Researcher: The target is a BrnT family toxin from Pseudomonadota: MEITYDPAKNAHNIQERGLSFDRAVDFDFHTALYRVDDRHEYGETRIRAMGKLDGRLYALVFVEQAAGIRVISFRKANRREIKRYESSRHSSGV

The starting binder is an antibody Fv: VH: QVQLVQSGAEVKKPGASVKVSCKAFGYTFTDNVIHWVRQAPGQGLEWVGWIILLIGLTNYAQKFQGRVTMTRDTSISTAYMELSRLRSDDTAVYYCARIEQGSIPLDIWGQGTMVTVSS VL: DIQMTQSPSSVSASVGDRVTIACRASESVSDDLNWYQQRPGKAPQLLIYAASNLESGVPSRFSGSGSGTDFTLTINSLQPEDFATYYCQQNSKNRFTFGGGTKLEIK

Where do they meet?

Modeller: The site centres on the target's F27 to H30 loop and the neighbouring strand bearing Y34 and V36. Hydrophobic CDR-H2 residues cover target F29 and Y34, while CDR-L3 hydrogen-bonds to the loop. The structures and binding outcomes here are all computed predictions, not measurements. Numbering is sequential along each chain. I label binder residues heavy or light, and unlabelled residues are the target's.

Researcher: In the first round, is heavy I99Q a favourable mutation?

Modeller: Yes, it is predicted to be favourable. In CDR-H3, heavy I99 only grazes target H30. Glutamine packs against that histidine and hydrogen-bonds to its side chain and backbone, so an amide seems to suit this polar spot. Light N94 gives up its bond to H30, while heavy Q101 gains one to the A32 backbone and the heavy G102 backbone gains one to R89. This becomes the working design.

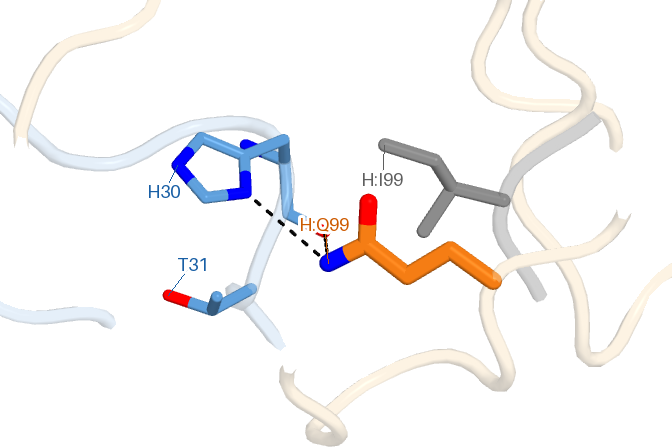
Heavy I99Q beside target H30 and T31, with the old side chain gray, the new one orange and target residues blue. Dashes in these pictures mark polar contacts in a single prediction; some don't hold up in repeat predictions, and the text doesn't count them.

Researcher: What happens to binding with heavy I104A?

Modeller: Predicted binding deteriorates, so the mutation is dropped. Heavy I104, in CDR-H3, has no steady target contact, and alanine merely brushes H90. Neighbouring residues gain hydrogen bonds, but heavy Q99 loses its packing and side-chain bond with H30. The larger residue may help hold the loop in position.

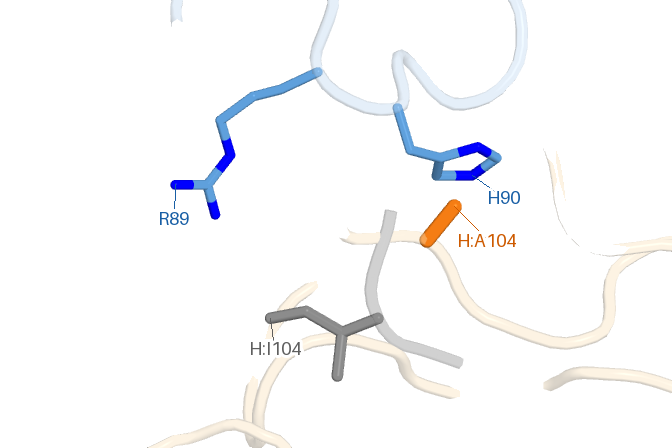
Heavy I104A near target R89 and H90.

Researcher: Would a light F96K variant lose grip on the target?

Modeller: Yes, its modelled grip loosens, and phenylalanine stays. Both residues pack against H30 from CDR-L3. Lysine adds a hydrogen bond to it, as does light N94, but heavy Q99 loses its bond to that side chain. The new bonds may not repay the cost of partly burying a charge.

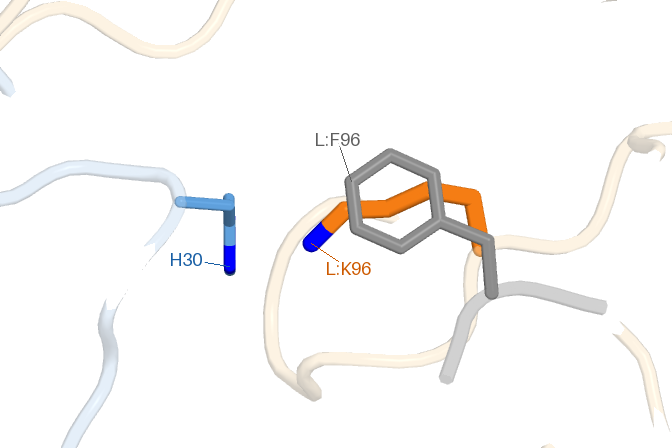
Light F96K beside target H30.

Researcher: Which binds more tightly, the working design or a variant with heavy G26Y and heavy W50F?

Modeller: The working design, by prediction. Heavy position 26, in CDR-H1, makes no lasting target contact either way. In CDR-H2, heavy W50 spans F29 and H30, whereas the smaller phenylalanine reaches only H30. Uncovering F29 is a plausible cost, though replacing a flexible glycine could also matter.

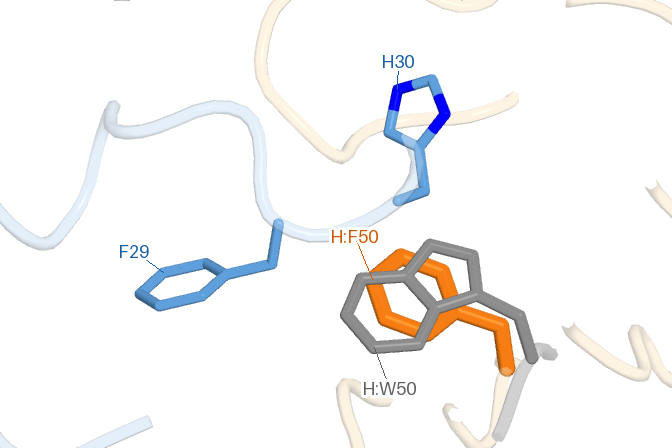
Heavy W50F with target F29 and H30.

Researcher: Is heavy G102T with light N91R a favourable change?

Modeller: Yes, the prediction is favourable, and both join the working design. Heavy T102 trades glycine's backbone bond to R89 for packing against L33 and Y85. Light R91 trades asparagine's backbone bond to H30 for packing on that histidine and a salt bridge with D28. Heavy Q101 loses its bond to A32. Added packing and complementary charge could each help, but their contributions cannot be separated.

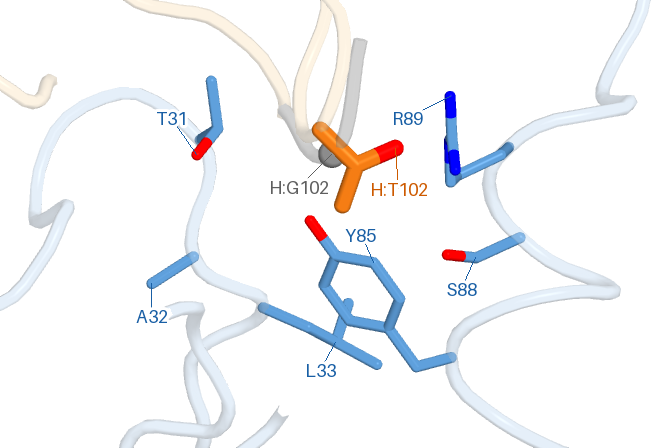
Heavy G102T among target residues including L33, Y85 and R89.

Researcher: How does binding respond to light K93F with light N94S?

Modeller: It is expected to deteriorate sharply, so neither is kept. Light K93 rests against D26, a contact phenylalanine abandons. Light N94 hydrogen-bonds to the backbone of F27 and F29 and packs against D28 and F29, whereas serine only skims the loop. Serine may be too short to replace the amide, although either mutation could contribute.

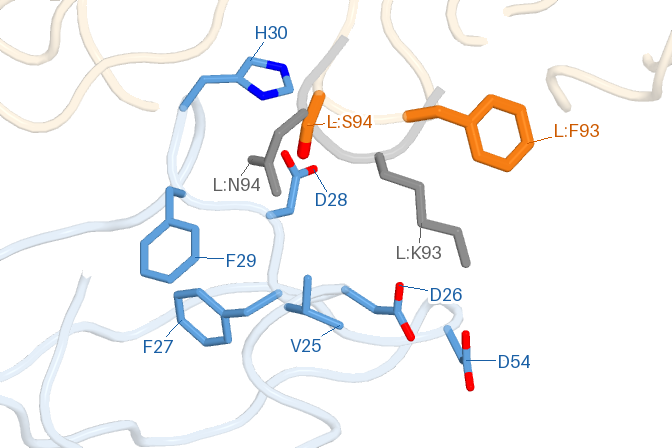
Light N94S and light K93F along the target's V25 to H30 stretch.

Researcher: Would heavy L54V with light K93R loosen the grip?

Modeller: No, the predicted grip stays about the same, and the working design is unchanged. Valine in CDR-H2 keeps the contact with Y34 but loses V36. Arginine only brushes D26 and D28, where lysine packs against D26. Neither the V36 contact nor close packing on D26 looks essential.

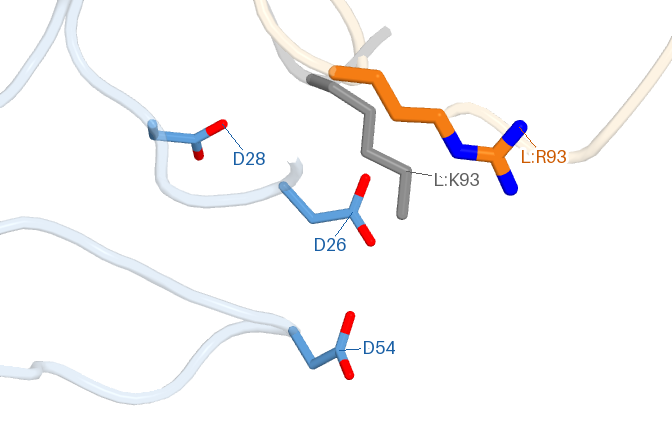
Light K93R near target D26, D28 and D54.

Researcher: Compare heavy I55Y with the working design. Which binds more tightly?

Modeller: The working design, by a wide predicted margin. Heavy I55 lies against Y34 and I47 on the target's strands. Tyrosine keeps both contacts and adds a hydrogen bond to the R35 backbone, so the contacts do not explain the loss. Perhaps the larger ring fits awkwardly.

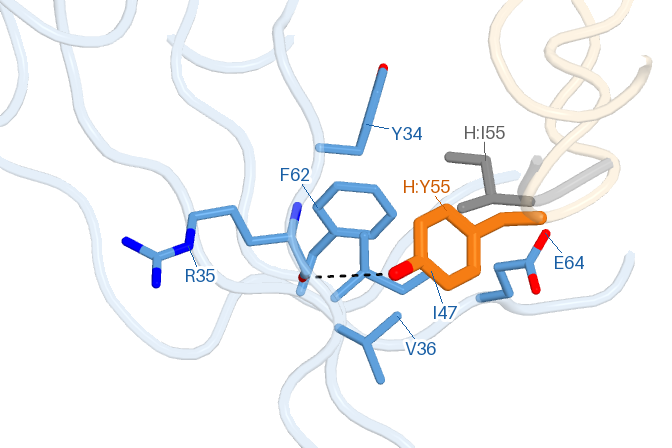
Heavy I55Y among target residues including Y34, R35 and I47.

Researcher: Is light N94I with light F96K favourable?

Modeller: No, it is predicted to be strongly unfavourable and is discarded. The variant cannot be placed reliably on the target, so its contacts are unknown. Isoleucine has no amide to reproduce the bonds from light N94 to the target backbone, and the lysine is already unfavourable alone.

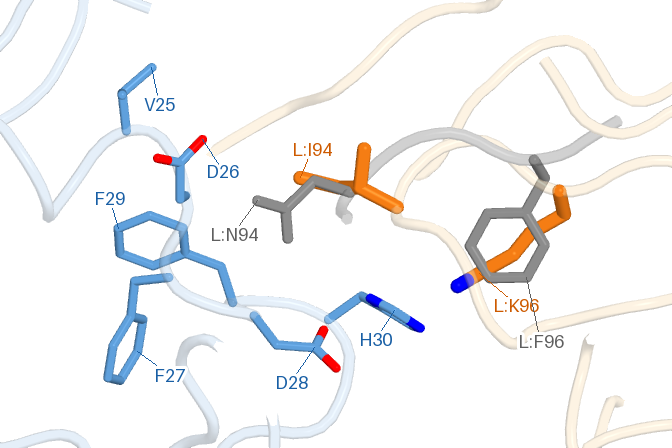
Light N94I and light F96K with target V25 through H30.

Researcher: What happens when the binder carries heavy I52Y and heavy T102E?

Modeller: Computed binding deteriorates greatly, and neither is kept. In the working design, heavy I52 packs against F29 and Y34, and heavy T102 against L33 and Y85. The variant has no trustworthy binding arrangement. Tyrosine might crowd the first patch, and glutamate might bring charge to the largely nonpolar second, but both are conjectures.

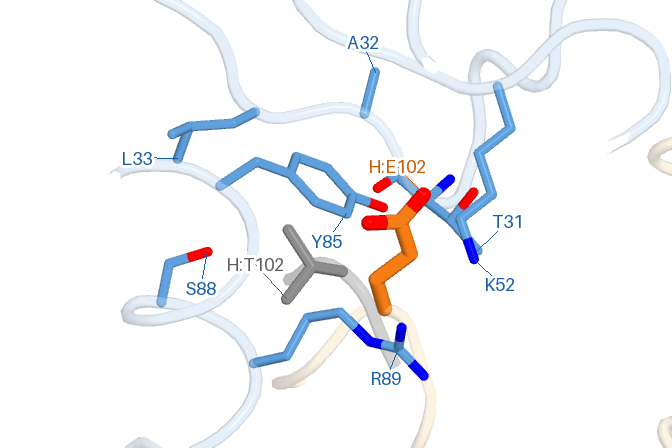
Heavy T102E, laid onto the earlier design's pose, near target L33, K52, Y85 and R89.

Researcher: Would a variant with heavy W50F and light F96W lose grip?

Modeller: Yes, its predicted grip loosens greatly, so it is set aside. Both new rings touch H30, but heavy F50 again misses F29. The salt bridge from light R91 to D28 also disappears, as does heavy L54's contact with V36. A bulkier light W96 may disturb its neighbours, though this round does not isolate it.

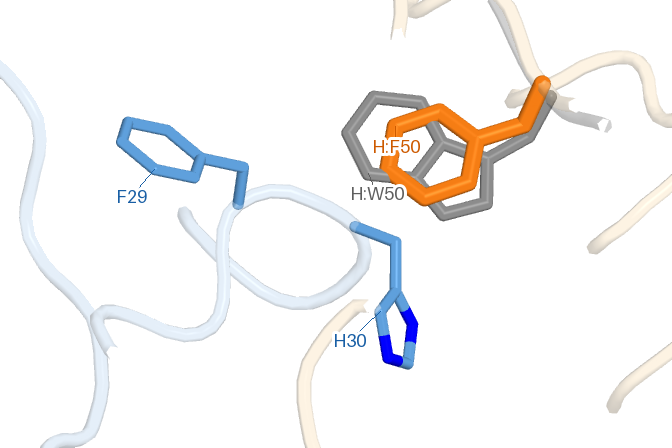
Heavy W50F beside target F29 and H30.

Researcher: Between heavy L54F and the working design, which binds more tightly?

Modeller: The working design is predicted to. Leucine covers Y34 and V36, while phenylalanine lies against Y34, R35 and I47. Heavy I52 and heavy E100 gain contacts, but light N94 stops packing on F29. Since the valine variant gives up V36 without evident cost, I suspect the ring's bulk shifts the interface.

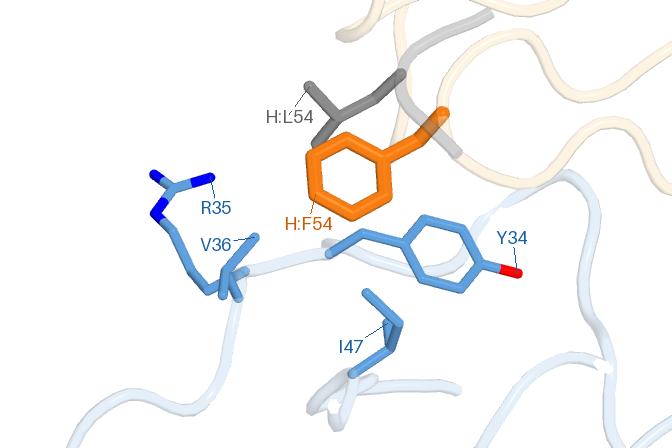
Heavy L54F with target Y34, R35, V36 and I47.

Researcher: Is heavy Y27D with heavy T58V a favourable change?

Modeller: It is neutral in the prediction, and the working design stands. Heavy position 27, in CDR-H1, has no steady target contact as either residue. Heavy position 58, in CDR-H2, only grazes M1 before and after. Both seem too peripheral for these mutations to matter much.

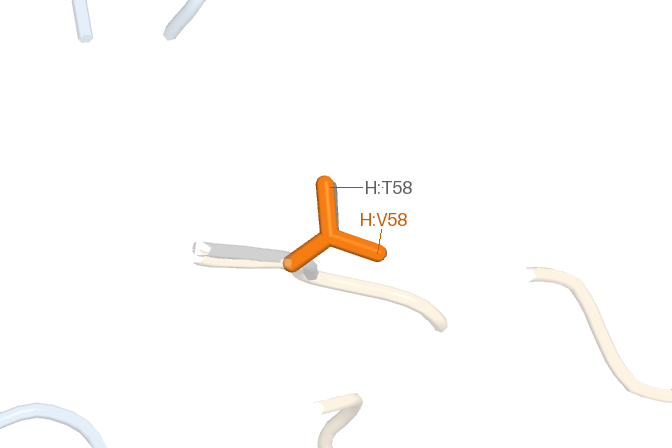
Heavy T58V, with no target residue close enough to be drawn.

Researcher: What does heavy T58V with light N94V do to binding?

Modeller: Predicted binding deteriorates severely, and the pair is dropped. No dependable placement emerges, so I cannot describe new contacts. Heavy T58V is tolerated in the previous pairing, which points toward light N94V. Valine's side chain cannot hydrogen-bond to the backbone of F27 or F29.

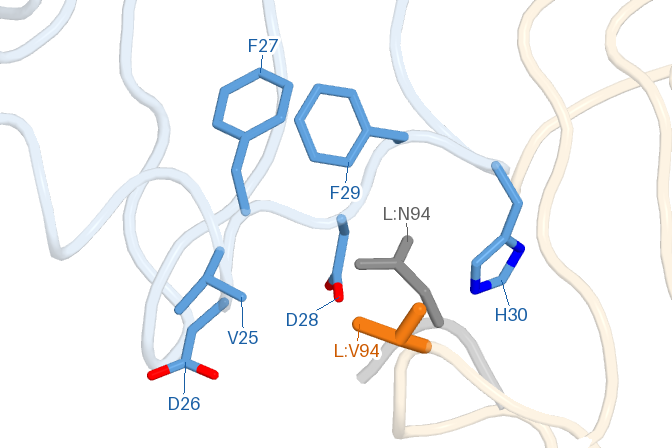
Light N94V, laid onto the earlier design's pose, beside target V25 through H30.

Researcher: Would light N94Y alone weaken the grip?

Modeller: Yes, the modelled grip is far looser, so asparagine stays. Tyrosine bonds to the backbone of V25 and F27, but loses the bond to F29 and the packing against D28 and F29. Heavy W50 also comes off F29. Hydrogen bonding alone seems insufficient here, and asparagine's compact geometry probably matters.

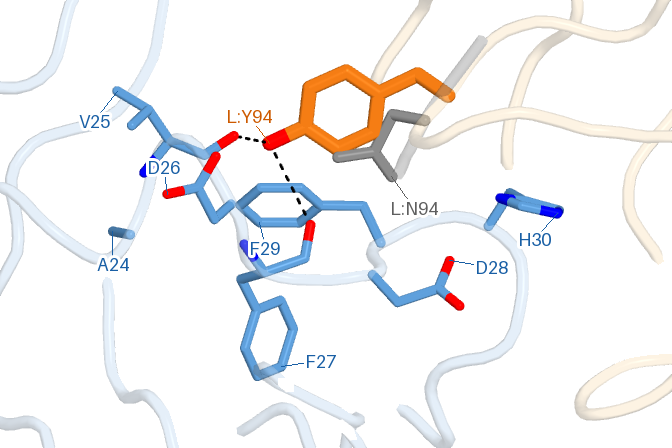
Light N94Y along target A24 through H30.

Researcher: Which binds more tightly, heavy I52R with heavy G56F, or the working design?

Modeller: The working design is computed to bind far more tightly. Arginine keeps Y34 and bonds to the backbone of H30 and A32, but gives up isoleucine's packing on F29. Heavy F56 bonds through its backbone to E64, which glycine only brushes, and heavy L54 loses V36. Burying charge in place of hydrophobic packing may be costly, as may losing glycine's flexibility.

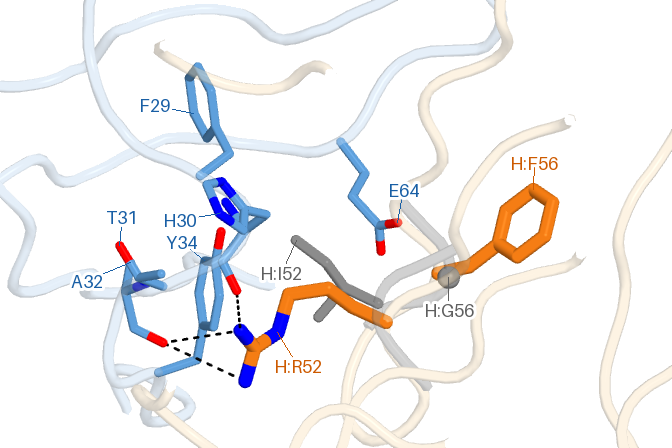
Heavy I52R and heavy G56F near target F29, H30, A32, Y34 and E64.

Researcher: Is heavy I104V with light F96L favourable?

Modeller: Yes, it is predicted to be favourable, and both are carried forward. Heavy I104 now grazes H30 and T31, while valine grazes only T31. Light L96 touches H30 more lightly than phenylalanine does. These reduced contacts do not explain the gain. Slightly smaller hydrophobic residues may let their neighbours settle around H30, but neither mutation can take the credit alone.

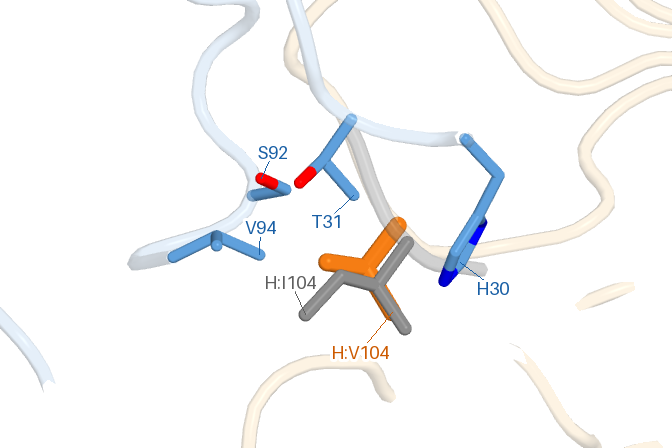
Heavy I104V near target H30, T31, S92 and V94.

Researcher: Which design is best overall?

Modeller: The one carrying heavy I99Q, heavy G102T, heavy I104V, light N91R and light F96L. It is predicted to bind far better than the starting design, with a confidently modelled interface.

Its sequences are: VH: QVQLVQSGAEVKKPGASVKVSCKAFGYTFTDNVIHWVRQAPGQGLEWVGWIILLIGLTNYAQKFQGRVTMTRDTSISTAYMELSRLRSDDTAVYYCARQEQTSVPLDIWGQGTMVTVSS VL: DIQMTQSPSSVSASVGDRVTIACRASESVSDDLNWYQQRPGKAPQLLIYAASNLESGVPSRFSGSGSGTDFTLTINSLQPEDFATYYCQQRSKNRLTFGGGTKLEIK

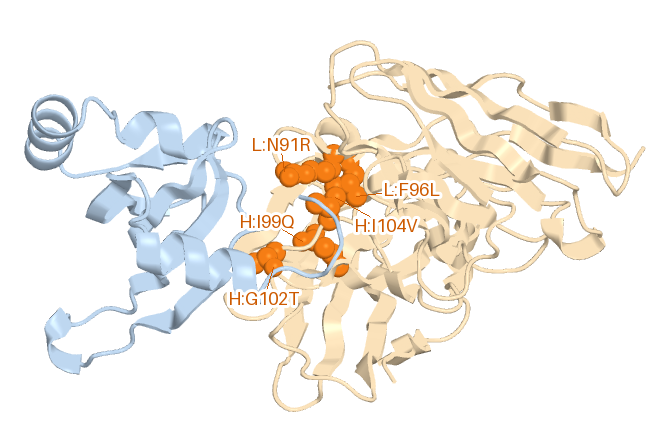
The whole final complex, with the target pale blue, the binder pale orange and side chains that differ from the start as orange spheres.

Researcher: What does this target want from a binder?

Modeller: The predictions favour well-placed polar groups around its F27 to H30 loop: asparagine at light 94 for the backbone and glutamine at heavy 99 for H30. Arginine at light 91, facing D28, and threonine at heavy 102, against L33 and Y85, are favoured as a pair.

They also favour hydrophobic cover over F29 and Y34, from tryptophan at heavy 50 and aliphatic side chains at heavy 52, 54, 55 and 57. Valine at heavy 104 and leucine at light 96 do well together.

They argue against replacing light N94, uncovering F29, putting aromatic rings at heavy 54 or 55, placing lysine at light 96, or shrinking heavy 104 to alanine. Several variants gain hydrogen bonds yet lose predicted affinity, so a new bond appears useful only when the surrounding fit is preserved.